# Fitting a nanobody to an OB-fold domain

The surface we are looking at is a set of strands and adjoining loops on an OB-fold nucleic acid binding domain-containing protein from Enterobacteriaceae. Our binder, a nanobody, covers it with its three CDR loops and a little framework.

Here is the target: RYEDRTQLYKIGDLLPAIYATVEGEVLNCNISFGGRRMMTCQISDGTGILTMRFFNFNAAMKNSLATGRRVTAYGEIKRGNHGAEIIH

And here is the starting nanobody: QVQLQESGGGLVQAGGSLRLSCAASERTDNLLLMGWFRQAPGREREFLAQIIEATGSLYYAESVKDRTTISRDNAKNTVYLEMNNLNADDTGIYFCAAYLKNEYDPNLVTTYWGQGTQVTVSS

Numbering runs sequentially along each chain, without any antibody convention. The target's strands present Glu25, Leu27, Asn30, Thr40, Gln42, Ser44 and Arg70, while its loops add Gly46, Thr47, Ile49 and His82.

All the structures and binding effects I describe come from computation, and none from laboratory measurement. Each mutant is made from the best design so far, which I call the reference, and is compared with it. Replacements are always in the binder.

## CDR3 at the target's Ile49 and His82

We begin in CDR3 with Tyr99Pro, which probably impairs binding. The tyrosine rests against the target's Ile49, but with proline the complex cannot be modelled reliably. Proline restricts the backbone and removes an amide hydrogen, so it may disturb the base of the loop. We keep the starting design.

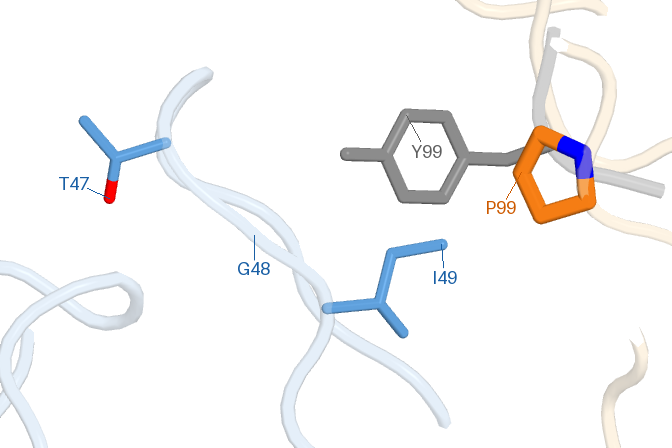
Tyr99Pro beside the target's Thr47, Gly48 and Ile49, with the old side chain gray, the new one orange and target residues blue. Only one of the repeated predictions is pictured each time, with dashes for its possible hydrogen bonds; some don't hold up in repeat predictions, and the text doesn't count them.

Following Leu108Thr, also in CDR3, the binder is predicted to bind more strongly. Both side chains touch the target's His82, and the binder's Lys101 now reaches the target's Asn28. A smaller, partly polar residue may suit the histidine better, or let the loop settle differently. This mutant becomes the reference.

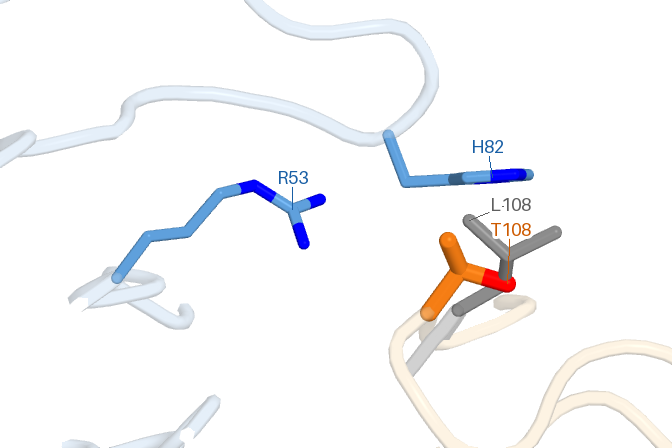
Leu108Thr with the target's Arg53 and His82.

## CDR2 around the target's Glu25

The computed verdict on Ile52Thr, Glu53Trp and Ser57Arg together is reduced binding. Ile52 lies against the target's Glu25 and Leu27, whereas threonine hydrogen bonds to Glu25 and leaves Leu27. Position 53 has no lasting contact either way. Arg57 gives up serine's hydrogen bond to Glu25 and lies along that residue and the target's Arg70, bringing two positive charges together. We cannot divide the blame among the three, and none is kept.

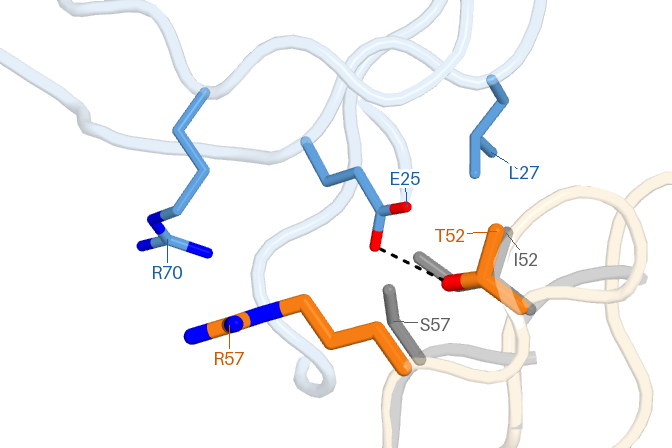
Ser57Arg and Ile52Thr with the target's Glu25, Leu27 and Arg70.

Predicted affinity after Ile52Thr alone stands below that of the reference. This time threonine keeps the target's Leu27 and loses Glu25. The binder's Tyr59 shifts its packing from Glu25 to the target's Asp45 and Gly46, and the binder's Val109 leaves the target's Ile49. In this setting, the smaller side chain seems to give up useful packing, so isoleucine stays.

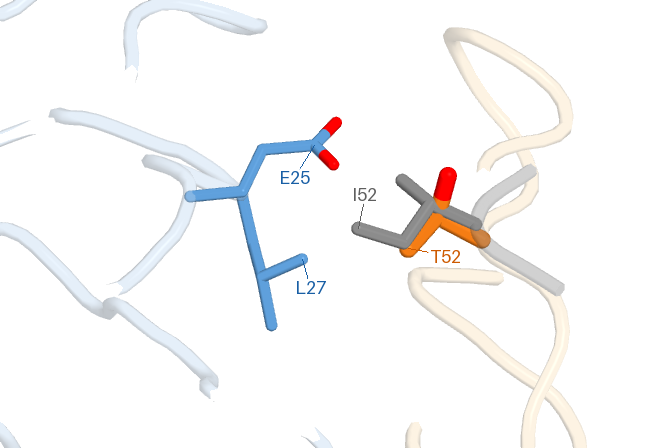
Ile52Thr with the target's Glu25 and Leu27.

## The target's Leu27 and Ile49

The binder bearing Tyr99Ser is expected to engage the target more tightly than the reference does. Serine only grazes the target's Ile49, where tyrosine lay against it. The binder's Leu32 and Val109 also lose touch with the target's Leu27 and Ile49, respectively. These losses do not explain a gain; perhaps a small residue relieves crowding without proline's backbone constraint. Ser99 joins the reference.

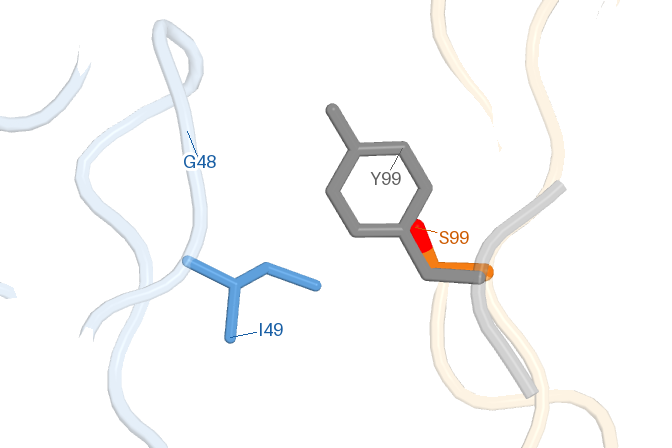
Tyr99Ser with the target's Gly48 and Ile49.

In CDR1, Leu33Phe probably impairs binding severely. Leucine meets the target's Leu27, a natural hydrophobic pairing, and with phenylalanine no dependable arrangement of the complex emerges. The rigid ring may simply be too large for the space. We leave it behind.

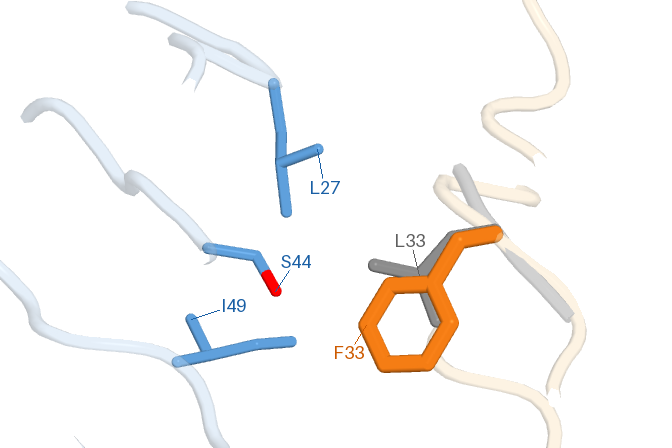
Leu33Phe, overlaid on the earlier design's pose, with the target's Leu27, Ser44 and Ile49.

## Polar and packing contacts of CDR2 and CDR3

Following Ser57Arg on its own, the binder is predicted to bind far more weakly. Serine's hydrogen bond to the target's Glu25 becomes a salt bridge, and arginine also hydrogen bonds to the backbone of the target's Gly68. That sounds attractive, so the contacts do not account for the result. Serine stays in the reference.

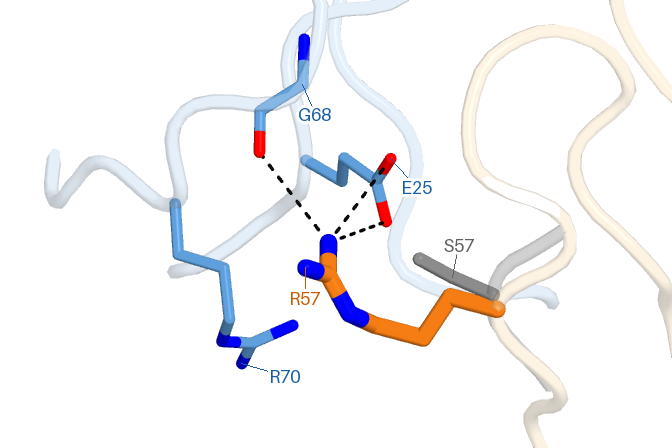
Ser57Arg with the target's Glu25, Gly68 and Arg70.

The computed verdict on Thr55Ile, Tyr59Val and Asn107Lys together is greatly reduced binding. In CDR2, Thr55 and Tyr59 both hydrogen bond to the target's Glu25, and Tyr59 also to its Arg70. In CDR3, Asn107 bonds to the target's Asn30 and, through the backbone, to its Gln42. The mutant has no trustworthy docked structure. Disrupting both polar patches is a plausible cause, though no single replacement can be blamed. All three are dropped.

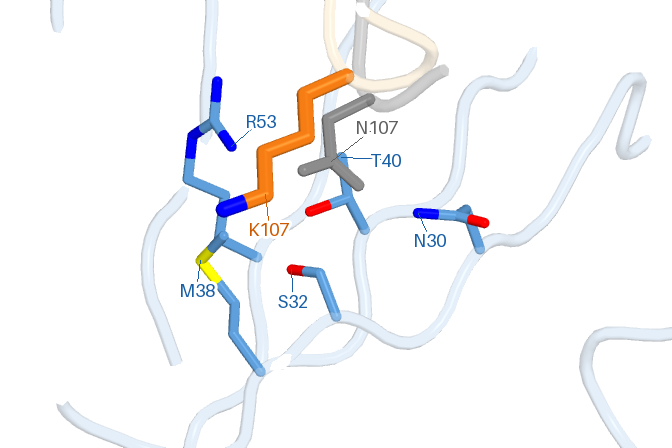
Asn107Lys, overlaid on the earlier design's pose, with the target's Asn30, Ser32, Met38, Thr40 and Arg53.

Predicted affinity after Val109Leu stands far below that of the reference. This CDR3 valine sits against the target's Gln42, and with leucine the binder's placement becomes uncertain. Leucine is longer and branches farther from the backbone, which suggests a snug site with little spare room. We keep valine.

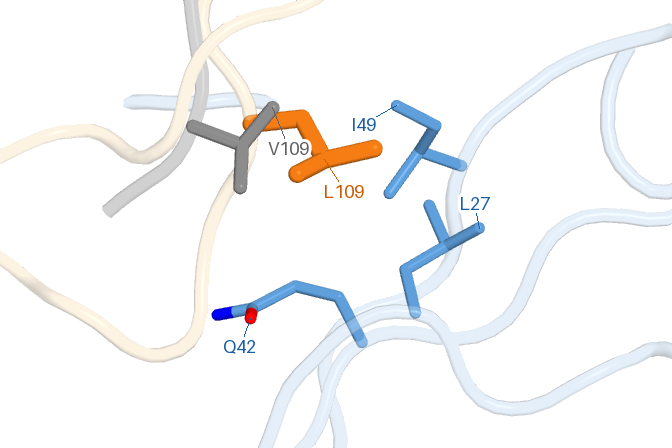
Val109Leu, overlaid on the earlier design's pose, with the target's Leu27, Gln42 and Ile49.

The binder bearing Leu58Thr is expected to engage the target less tightly than the reference does. Neither residue at this CDR2 position makes a persistent target contact, and the binder's Leu32 even regains the target's Leu27. The interface offers no explanation, so the effect may act through the loop's own shape. Leucine stays.

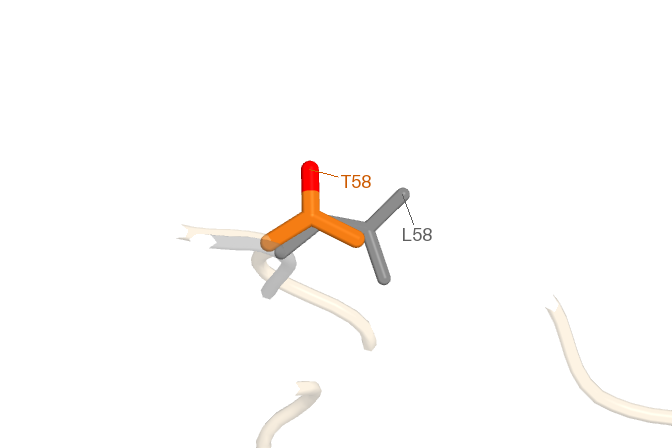
Leu58Thr, with no target residue near enough to be drawn.

Ile52Leu probably impairs binding severely. Leucine touches the target's Glu25 and Leu27 just as isoleucine does, so the contacts do not separate them. Isoleucine branches at the first side-chain carbon, as threonine does, and that shape may matter in this part of CDR2. The reference is unchanged.

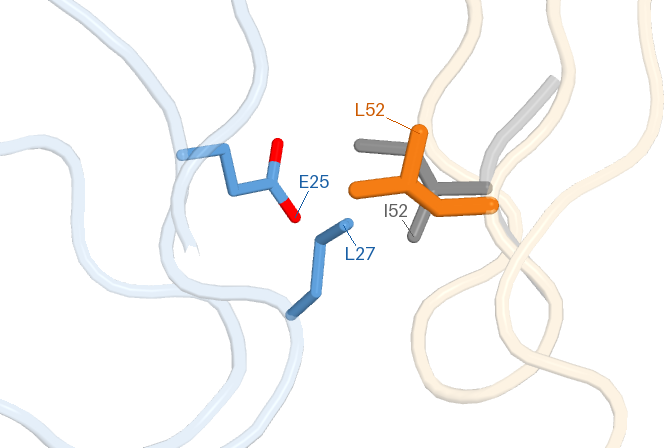
Ile52Leu with the target's Glu25 and Leu27.

Following Pro106Val in CDR3, the binder is predicted to bind more weakly. Proline leans on the target's Asn30. Valine makes a backbone hydrogen bond to it instead, while the neighboring Asn107 loses its own bond to that residue. Some hydrophobic contact is gained through CDR1, but proline may be what holds Asn107 in position. We keep proline.

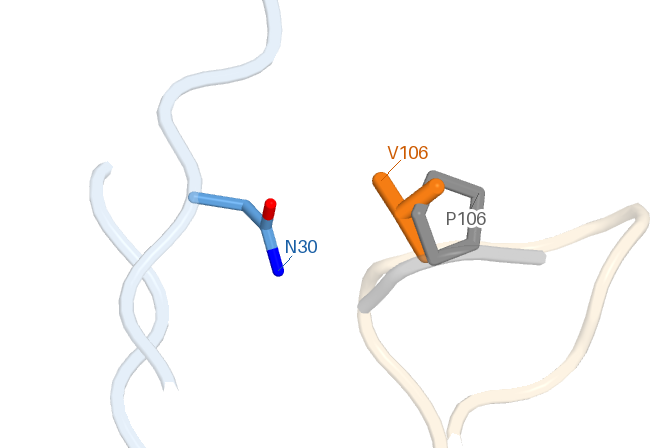
Pro106Val with the target's Asn30.

The computed verdict on Thr110Phe is greatly reduced binding. This CDR3 threonine only brushes the target's His82, and the phenylalanine mutant yields no credible complex. A light contact need not mean free space: the ring may crowd the target or the binder's own loop. Threonine stays.

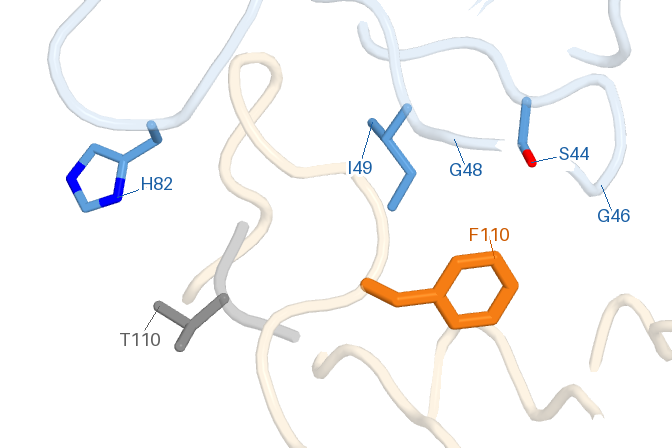
Thr110Phe, overlaid on the earlier design's pose, with the target's Ser44, Gly46, Gly48, Ile49 and His82.

## Across the target's Leu27, Gly46 and Ile49

Predicted affinity after Leu33Ile, Gln50Ala and Ile52Thr together stands above that of the reference. Ile33 keeps the target's Leu27. In CDR2, Ala50 gives up glutamine's hydrogen bond to the target's Ser44 but still touches its Gly46, and Thr52 holds Leu27 while releasing Glu25. The binder's Leu32 returns to Leu27, and its Tyr59 shifts its packing from Glu25 to the target's Asp45 and Gly46.

Smaller side chains may let the surfaces settle together. Remember, though, that Ile52Thr alone is unfavorable in an earlier background, so the credit belongs to the combination. All three enter the reference.

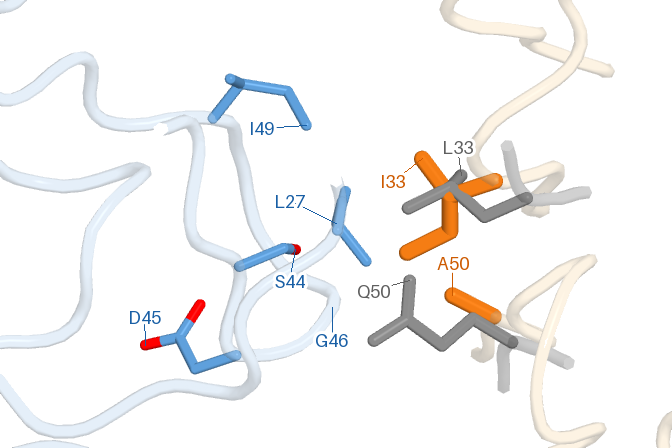
Leu33Ile and Gln50Ala with the target's Leu27, Ser44, Asp45, Gly46 and Ile49.

The binder bearing Ser99Tyr, which restores the original residue, is expected to engage the target less tightly than the reference does. Serine by now rests against the target's Ile49. Tyrosine does too, and the binder's Ile33 and Val109 join it there. So in two backgrounds, more contact around Ile49 goes with the poorer prediction, consistent with the ring being too bulky. Serine stays.

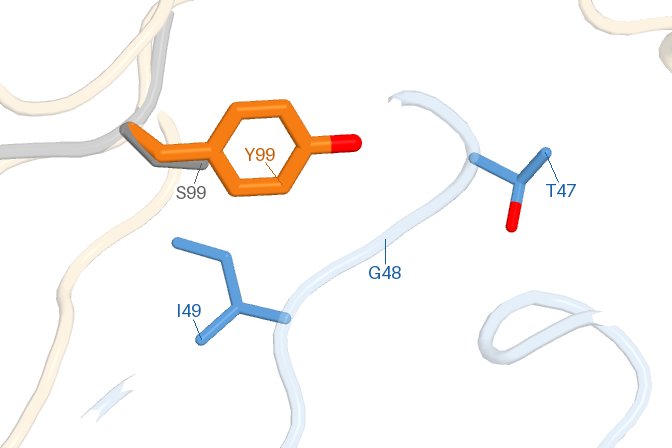
Ser99Tyr with the target's Thr47, Gly48 and Ile49.

## The target's polar side chains

Thr108Arg probably impairs binding. Arginine still touches the target's His82, but the binder's Pro106 leaves the target's Asn30, and its Asn107 loses hydrogen bonds to the target's Asn30 and Ser32. The long, charged side chain seems to displace this stretch of CDR3. We keep threonine, the smallest of the three residues tried here.

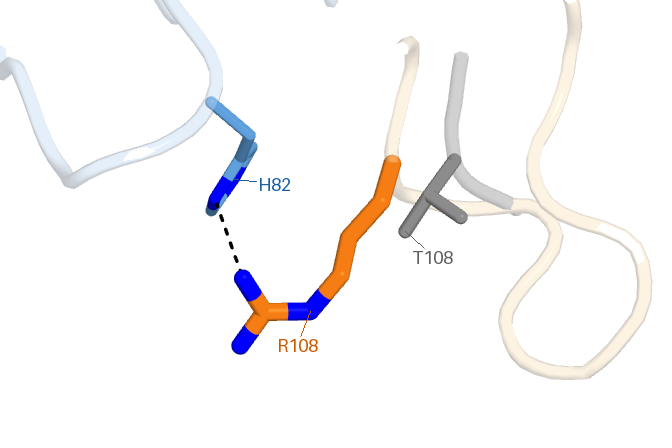
Thr108Arg with the target's His82.

Following Asn107Leu, the binder is predicted to bind more weakly. Asparagine hydrogen bonds to the target's Asn30, Ser32 and Thr40, with a backbone bond to its Gln42. Leucine, similar in size but nonpolar, loses all of these and lies against the target's Met38, Thr40 and Arg53. The binder's Pro106 also leaves Asn30. Packing apparently cannot substitute for this polar network, and asparagine stays.

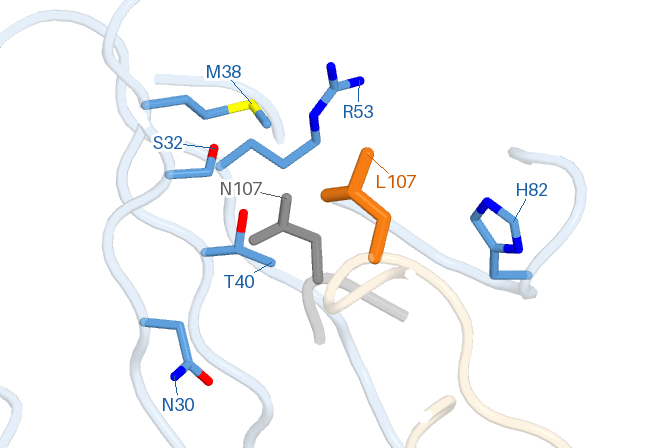
Asn107Leu with the target's Asn30, Ser32, Met38, Thr40, Arg53 and His82.

The computed verdict on Ser57Arg, in the present background, is improved binding. Serine's hydrogen bond to the target's Glu25 again becomes a salt bridge, despite the like charge of the target's Arg70 close by. The binder's Thr52 turns from the target's Leu27 to hydrogen bond with Glu25, and its Thr55 gains contact with the target's Gly68. In CDR3, Asn107 loses its bond to the target's Thr40.

Why the reversal? The changes at binder positions 33, 50 and 52 may give arginine a better setting. Thr52 is unlikely to be the whole answer, since it also accompanies Arg57 in the unfavorable mutant containing Trp53. Arg57 is carried forward.

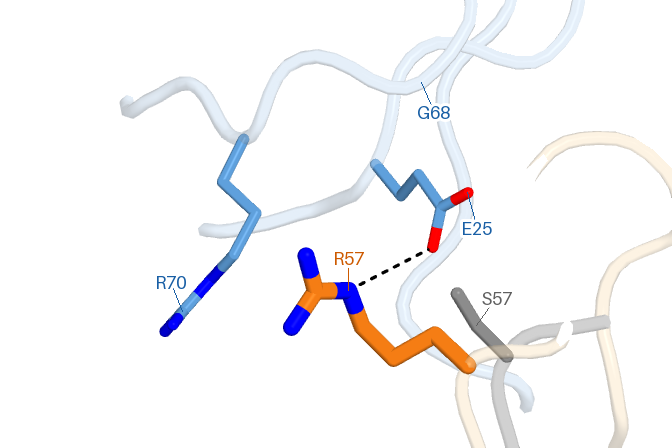
Ser57Arg with the target's Glu25, Gly68 and Arg70.

## What this surface asks of a binder

That mutant is the best design overall, with a confidently modelled interface and predicted binding far above the start. It carries Leu33Ile, Gln50Ala, Ile52Thr, Ser57Arg, Tyr99Ser and Leu108Thr.

Its sequence is: QVQLQESGGGLVQAGGSLRLSCAASERTDNLLIMGWFRQAPGREREFLAAITEATGRLYYAESVKDRTTISRDNAKNTVYLEMNNLNADDTGIYFCAASLKNEYDPNTVTTYWGQGTQVTVSS

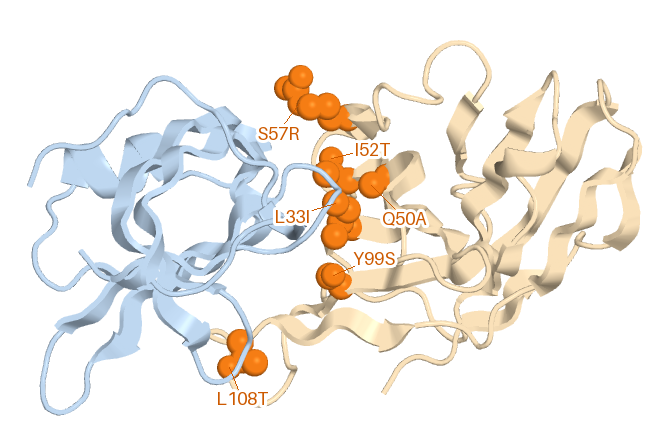
The final complex, with the target pale blue, the binder pale orange and side chains that differ from the start as orange spheres.

The predictions favor surrounding the target's Glu25 with polar partners from CDR2: hydroxyls at binder positions 52, 55 and 59, and arginine at 57. Thr52 and Arg57 depend on context, and are favored only in designs that also carry Ile33 and Ala50.

Next door, they favor aliphatic side chains, the binder's Leu32 and Ile33, against the target's Leu27. The binder's Ala50, Tyr59 and framework Phe47 cover the target loop from Asp45 to Thr47, while a small serine at binder position 99 is preferred beside the target's Ile49.

Along the rest of CDR3, they favor Pro106 and Asn107 at the target's Asn30 and Thr40, a compact threonine at 108 against its His82, and valine at 109 against its Gln42.

In the binder, they argue against aromatic rings at 33, 99 and 110, proline at 99, leucine at 52, 107 and 109, and arginine at 108. Overall, the predictions favor compact packing and well-placed polar groups over extra bulk, with each replacement judged among its neighbors.